A tyrosine set in a loop of a NUDIX hydrolase from Actinomycetota marks the site considered here, where both helices of a 65-residue minibinder meet the target. All complexes are computer models, and the binding outcomes drawn from them are predictions rather than measurements.

Target sequence: MAITNDAGKRLSDYPRPSVAVDTAVLTVSGDELCILVVAHYKAPGYDWALPGTFLHEGERLADAVLRSLREKAHVSGRQPKQLHVFDEPRRDPRGWVLSVAHVDVVPLEELEQALATDGVKLLPVAARVPDLPYDHPAIIAKAMERARAAYRSEPDPGGLLTGAFTLRDLRMVHQAVMGEELQRDTFRRLMEPQLVPTGEMTDGARGRPSRLFRRPR

Starting binder: MTPEQRQEIEKRIERLNRHLRWAQRRAKKNATDEVLDEIIEISSQIGALVAALKNDDPSLVPFLQ

Predicted structure:
Amino acid sequence: MAITNDAGKRLSDYPRPSVAVDTAVLTVSGDELCILVVAHYKAPGYDWALPGTFLHEGERLADAVLRSLREKAHVSGRQPKQLHVFDEPRRDPRGWVLSVAHVDVVPLEELEQALATDGVKLLPVAARVPDLPYDHPAIIAKAMERARAAYRSEPDPGGLLTGAFTLRDLRMVHQAVMGEELQRDTFRRLMEPQLVPTGEMTDGARGRPSRLFRRPR
Amino acid sequence: MTPEQRQEIEKRIERLNRHLRWAQRRAKKNATDEVLDEIIEISSQIGALVAALKNDDPSLVPFLQ
């Protein structure tokens, strides 16, 4: 290669890290925030890790993410968002590796096939981020921070509720994501103006009917 | 090799056997190229660890060096 920089060096003169992608797939199960993990045999002392892989030559990062989710987690049909580049020099004991981490908030029902697979499971994260290899706990913490920021001001931006829902349904999902109790009247005042009323009510079979809403667009 | 090195090798074999069993169950359901490659790689690593035990030679296992 004849292309040089200001110091007269070629691109090949610069050492290159391997580039990985790791994806934090968050969901709510059993009223608590959970992270999807996959069986991982390559980190001594650990059995589980975030779904991840190394970037191939000529591959885009987003395509490596989709390949990793499909092959390791048995998840398809998603578009995770880029979260952060984790670049501590020794984060991977195998060598110099950067991770371009991604995040996705996924309804539990979209993960049912994946979770039926040996080597895929959920871990709760509300009380404590699980002990996982590399810097995956830091990736999970950053993903939770991102998800919670979005859930602070918008009604169910991750689409955890499918179809029409009550304000109580919405509050319970937000409560799970935030990991804290949310006050009913405060939550309603913040969120209800942002919702689209359906004009329908829940079935009155179990007490008073409640109004049903949808997210905007 | 030292007793500590032998114990570590034996622990790694036990762990890899768990992962092999998980992969074999997945292959029974659907023998994709990906799961078959995983089985091959895990089996290869177990073989290297067993060879290190058989030959009393920890240098046959690069991640112990």

Target Y41 initially lies against binder L16 and H19 on helix 1, and E38, E41 and I42 on helix 2. Binder R15 and R18 form salt bridges with target D47, while binder R25 and R26 reach target D118. Each mutant is compared with the reference, the best design up to that point, beginning with the starting binder.

## Mutant 1: R15L, I42Y

The R15L/I42Y mutant's affinity is estimated to be lower than that of the reference. No reliable pose emerges, so explanations are tentative. Leucine cannot reproduce arginine's salt bridge to target D47 or its hydrogen bonds to the backbone of Y41 and Y46, and tyrosine may crowd target Y41.

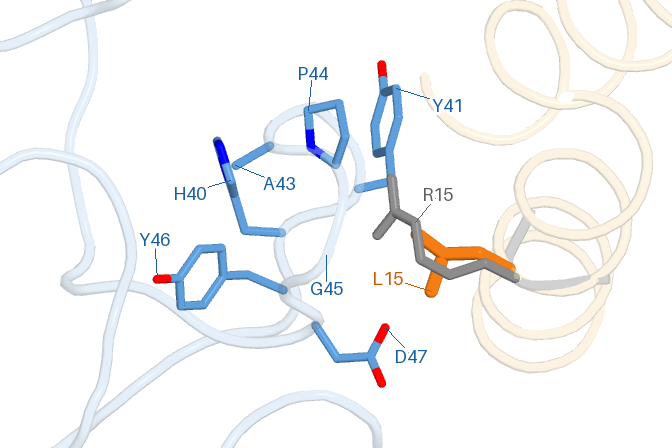
R15L laid onto the earlier design's pose, with the old side chain gray, the new one orange, and target residues including Y41, Y46 and D47 blue. Only one of the repeated predictions is pictured each time, with dashes for its possible hydrogen bonds; the text counts only contacts that most of the models share.

## Mutant 2: R15S, Q45M

Bearing R15S and Q45M, the binder is predicted to bind far more strongly. On helix 2, methionine rests against target Y41, which glutamine only grazed. Serine gives up arginine's backbone bonds but hydrogen-bonds to target D47, and binder E41 gains bonds to target Y41 and K42. Better burial of the tyrosine is a plausible cause, although neither swap is isolated. This mutant becomes the reference.

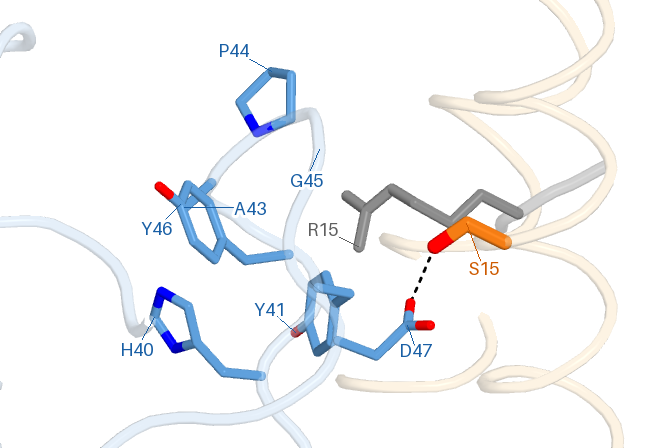
R15S beside target Y41, Y46 and D47.

## Mutant 3: S15R, E34L, E41D

The binder with S15R, E34L and E41D is expected roughly to match the reference, which is retained. Arginine engages target G45 and D47, and the shorter aspartate preserves the bonds to target Y41 and K42. On helix 2, leucine lies against target E71, replacing a glutamate that brought like charges together.

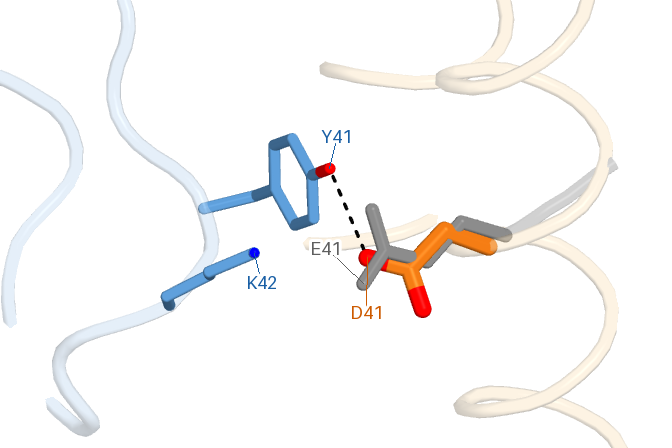
E41D with target Y41 and K42.

## Mutant 4: S15R, E41D

With S15R and E41D alone, this binder is predicted to grip the target worse. Aspartate again keeps its partners, while arginine touches target G45 and D47 without bonding to them. Only E34L separates this mutant from the previous one, so that swap appears helpful here, perhaps by relieving repulsion from target E71.

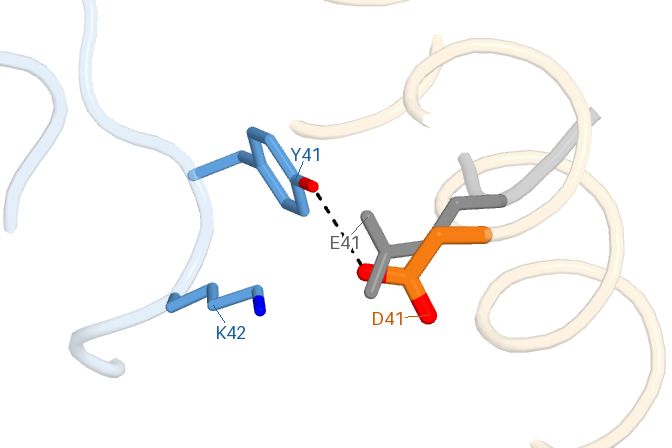
E41D next to target Y41 and K42.

## Mutant 5: H19W, E34H

Under H19W and E34H, interaction with the target is predicted to be strongly disfavoured. Binder H19 ordinarily fits among target A39, H40, Y41 and D47, hydrogen-bonding to the last. Tryptophan may be too large for that space, but the mutant cannot be placed with confidence, and E34H may contribute.

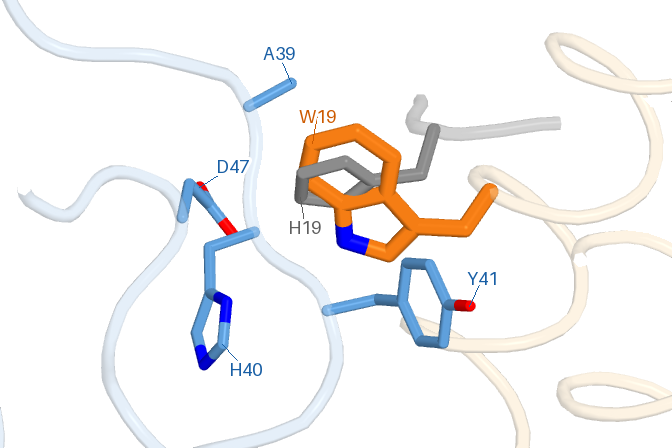
H19W among target A39, H40, Y41 and D47.

## Mutant 6: R12F, L16P, M45Q

Computed affinity following R12F, L16P and M45Q turns out much lower, and the bound arrangement is uncertain. Proline lacks the amide hydrogen that a helix uses and probably distorts helix 1. The other swaps remove an arginine that bonded to the backbone of target Y41 and a methionine that lay against the same residue.

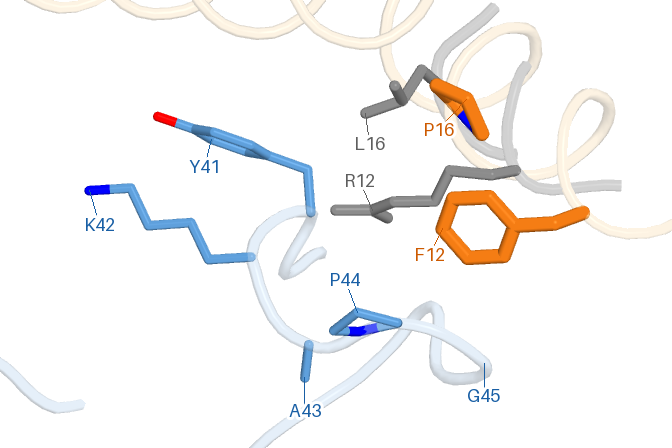
R12F and L16P near target Y41 and P44.

## Mutant 7: R26Y, I42M

The R26Y/I42M mutant's affinity is estimated to fall below that of the reference. Binder position 26 trades contact with target T117 for H74, while methionine meets target Y41 as isoleucine did. Binder loop residue F63 loses its contact with target P44, which may matter, though neither swap can be singled out.

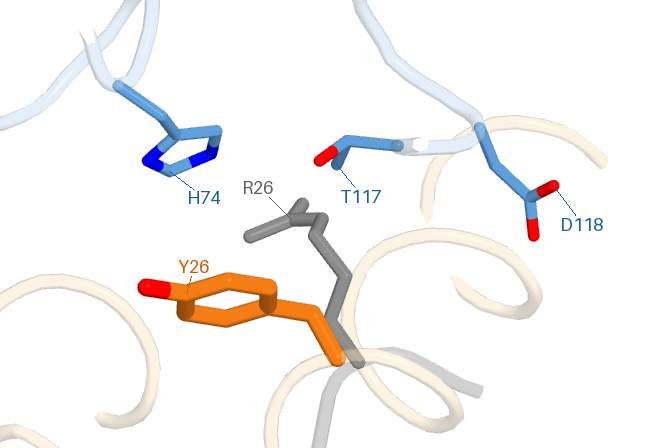
R26Y with target H74, T117 and D118.

## Mutant 8: L16Y, I42V

Bearing L16Y and I42V, the binder is predicted to bind less strongly. Both new side chains touch target Y41, but binder M45 and R12 lose their contacts with it, and binder E41 loses its salt bridge to target K42. The added ring may disturb its neighbours more than its own packing repays.

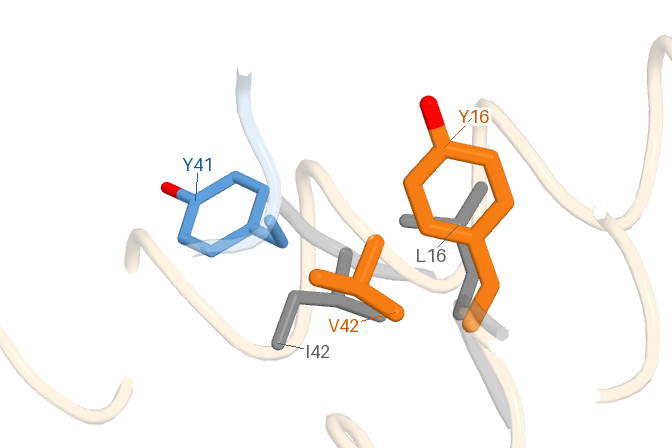
I42V and L16Y around target Y41.

## Mutant 9: W22H, M45F

The binder with W22H and M45F is expected to underperform the reference by a wide margin, and has no dependable pose. Histidine probably covers less of target A39, W48 and D118 than tryptophan does, while a rigid phenylalanine may fit target Y41 less readily than a flexible methionine.

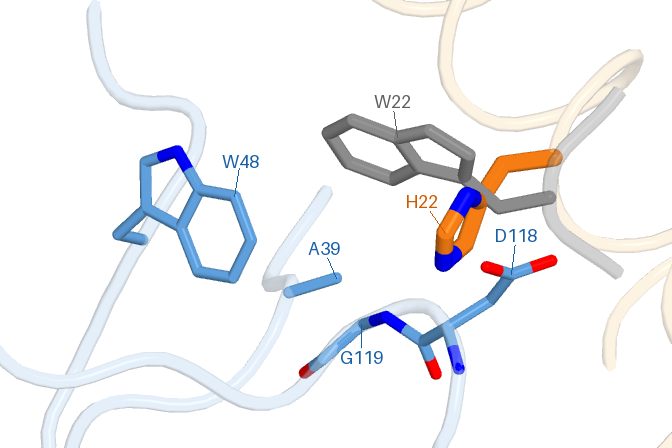
W22H beside target A39, W48, D118 and G119.

## Mutant 10: R12E, S15R

With R12E and S15R, this binder is predicted to grip the target better. Glutamate keeps the contact with target P44 and bonds to the backbone of target G45 instead of Y41. The restored R15 lies along the target loop, hydrogen-bonding to the backbone of Y41 and Y46. Removing a positive charge one helical turn away may help this arginine settle. Both swaps enter the reference.

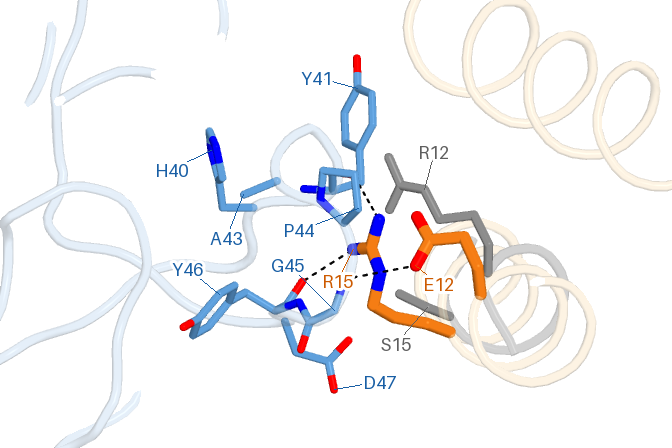
S15R and R12E along target Y41, P44, G45, Y46 and D47.

## Mutant 11: R18N, E38M

Under R18N and E38M, the modelled interaction is essentially unaffected, and the reference stands. Asparagine forfeits the salt bridge to target D47, but binder R15 gains one, possibly compensating. Methionine meets target Y41 as glutamate did, suggesting that this contact does not require a charge.

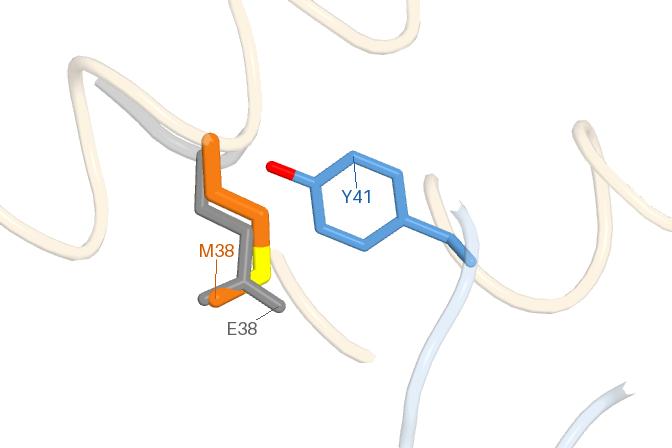
E38M beside target Y41.

## Mutant 12: R15K, L16F, R26N

Predicted affinity following R15K, L16F and R26N turns out lower. Lysine still bonds to the target backbone but lacks arginine's packing against target P44, G45 and Y46, perhaps for want of a flat guanidinium group. Phenylalanine reaches target Y41 as binder E38 loses contact with it, and binder position 26 remains peripheral.

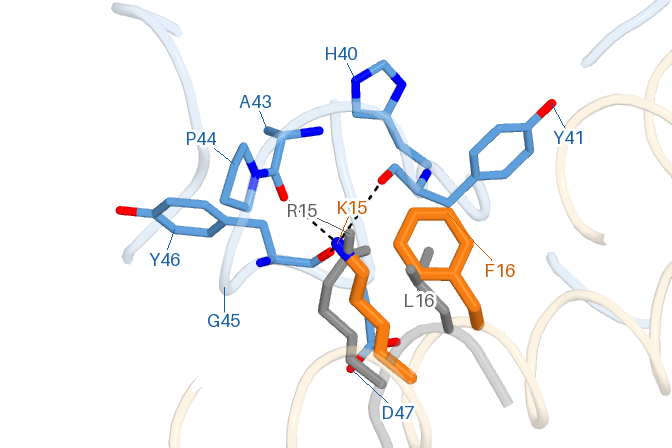
R15K and L16F with target Y41, A43, Y46 and D47.

## Mutant 13: H19F, E34L, E41D

The H19F/E34L/E41D mutant's affinity is estimated to exceed that of the reference. Phenylalanine takes histidine's place among target A39, H40, Y41 and D47 without the hydrogen bond, suggesting that ring packing is sufficient there. Leucine only brushes target E71, and aspartate maintains the bond to target Y41. Binder R15 adds bonds to target A43 and D47, while target D118 gains a hydrogen bond from binder W22 and loses its salt bridge with R25. The credit cannot be divided, and all three swaps are carried forward.

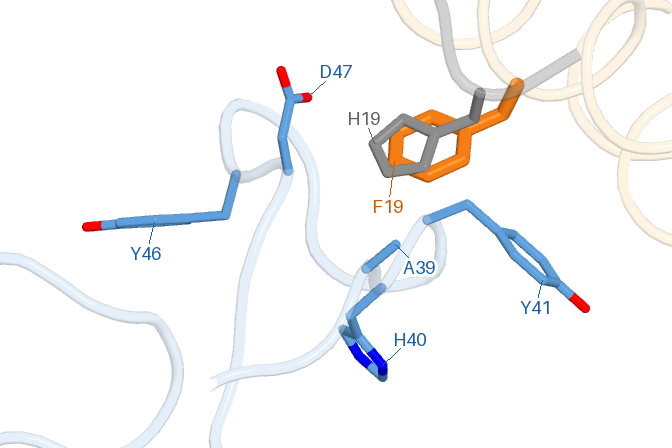
H19F among target A39, H40, Y41 and D47.

## Mutant 14: E12D, L16I

Bearing E12D and L16I, the binder is predicted to bind far less strongly. Aspartate retains the contacts with target P44 and G45, and isoleucine sits closer against target Y41. Binder W22 loses its hydrogen bond to target D118, but the contacts do not explain so large a decline.

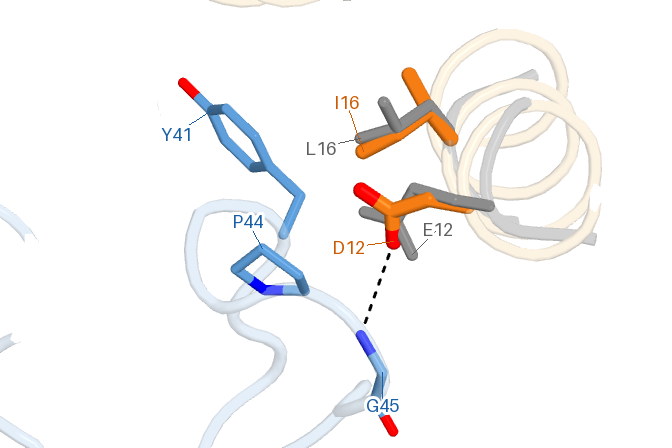
E12D and L16I near target Y41, P44 and G45.

## Mutant 15: R15W, E38F

The binder with R15W and E38F is expected to fall far short of the reference. Its placement is unresolved, but tryptophan could not supply both arginine's backbone bonds and its salt bridge to target D47. Phenylalanine may also crowd target Y41, where glutamate rested.

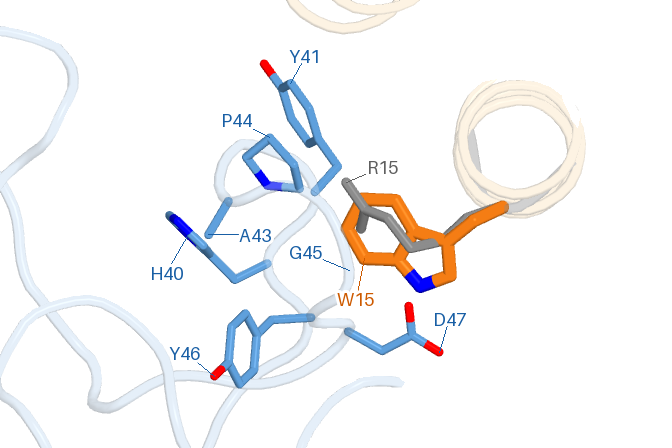
R15W laid onto the earlier design's pose, beside target Y41, A43, Y46 and D47.

## Mutant 16: F19A, F63I

With F19A and F63I, this binder is predicted to grip the target much worse. Alanine abandons target A39, H40 and D47 and scarcely reaches Y41, whereas isoleucine preserves the contact with target P44. The space vacated at binder position 19 is therefore the likelier cause.

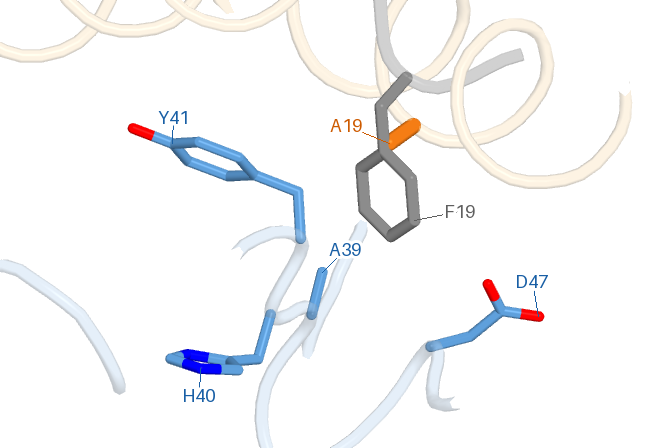
F19A with target A39, H40, Y41 and D47.

## What the target asks of a binder

Mutant 13 ranks best overall, with predicted binding far stronger than that of the starting design and a confidently modelled interface. It differs from the start by R12E, H19F, E34L, E41D and Q45M.

Final binder: MTPEQRQEIEKEIERLNRFLRWAQRRAKKNATDLVLDEIIDISSMIGALVAALKNDDPSLVPFLQ

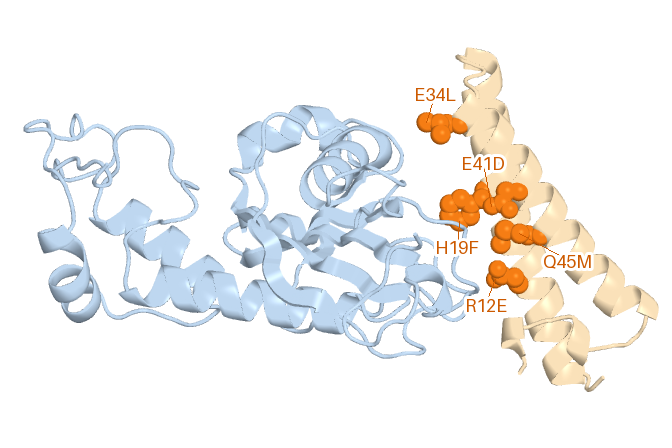
The final complex, with the target pale blue, the binder pale orange, and side chains that differ from the start as orange spheres.

The predictions favour a binder that surrounds target Y41 and bonds to the backbone of its loop. On helix 1, this means glutamate at 12 against target P44 and G45, paired with arginine at 15 for the loop backbone and D47. It also means a single aromatic ring at 19 and tryptophan at 22, spanning target A39 and D118. On helix 2, isoleucine at 42 and methionine at 45 cover the tyrosine, an acid at 41 hydrogen-bonds to it, and either glutamate or methionine serves at 38. Leucine appears preferable to an acid at binder position 34, near target E71.

The predictions disfavour designs with leucine or tryptophan at binder position 15, alanine or tryptophan at 19, proline within helix 1, or further rings around target Y41. Even the conservative pair E12D and L16I fares poorly. Because every mutant combines swaps, these preferences are firmer for the combinations than for any single position.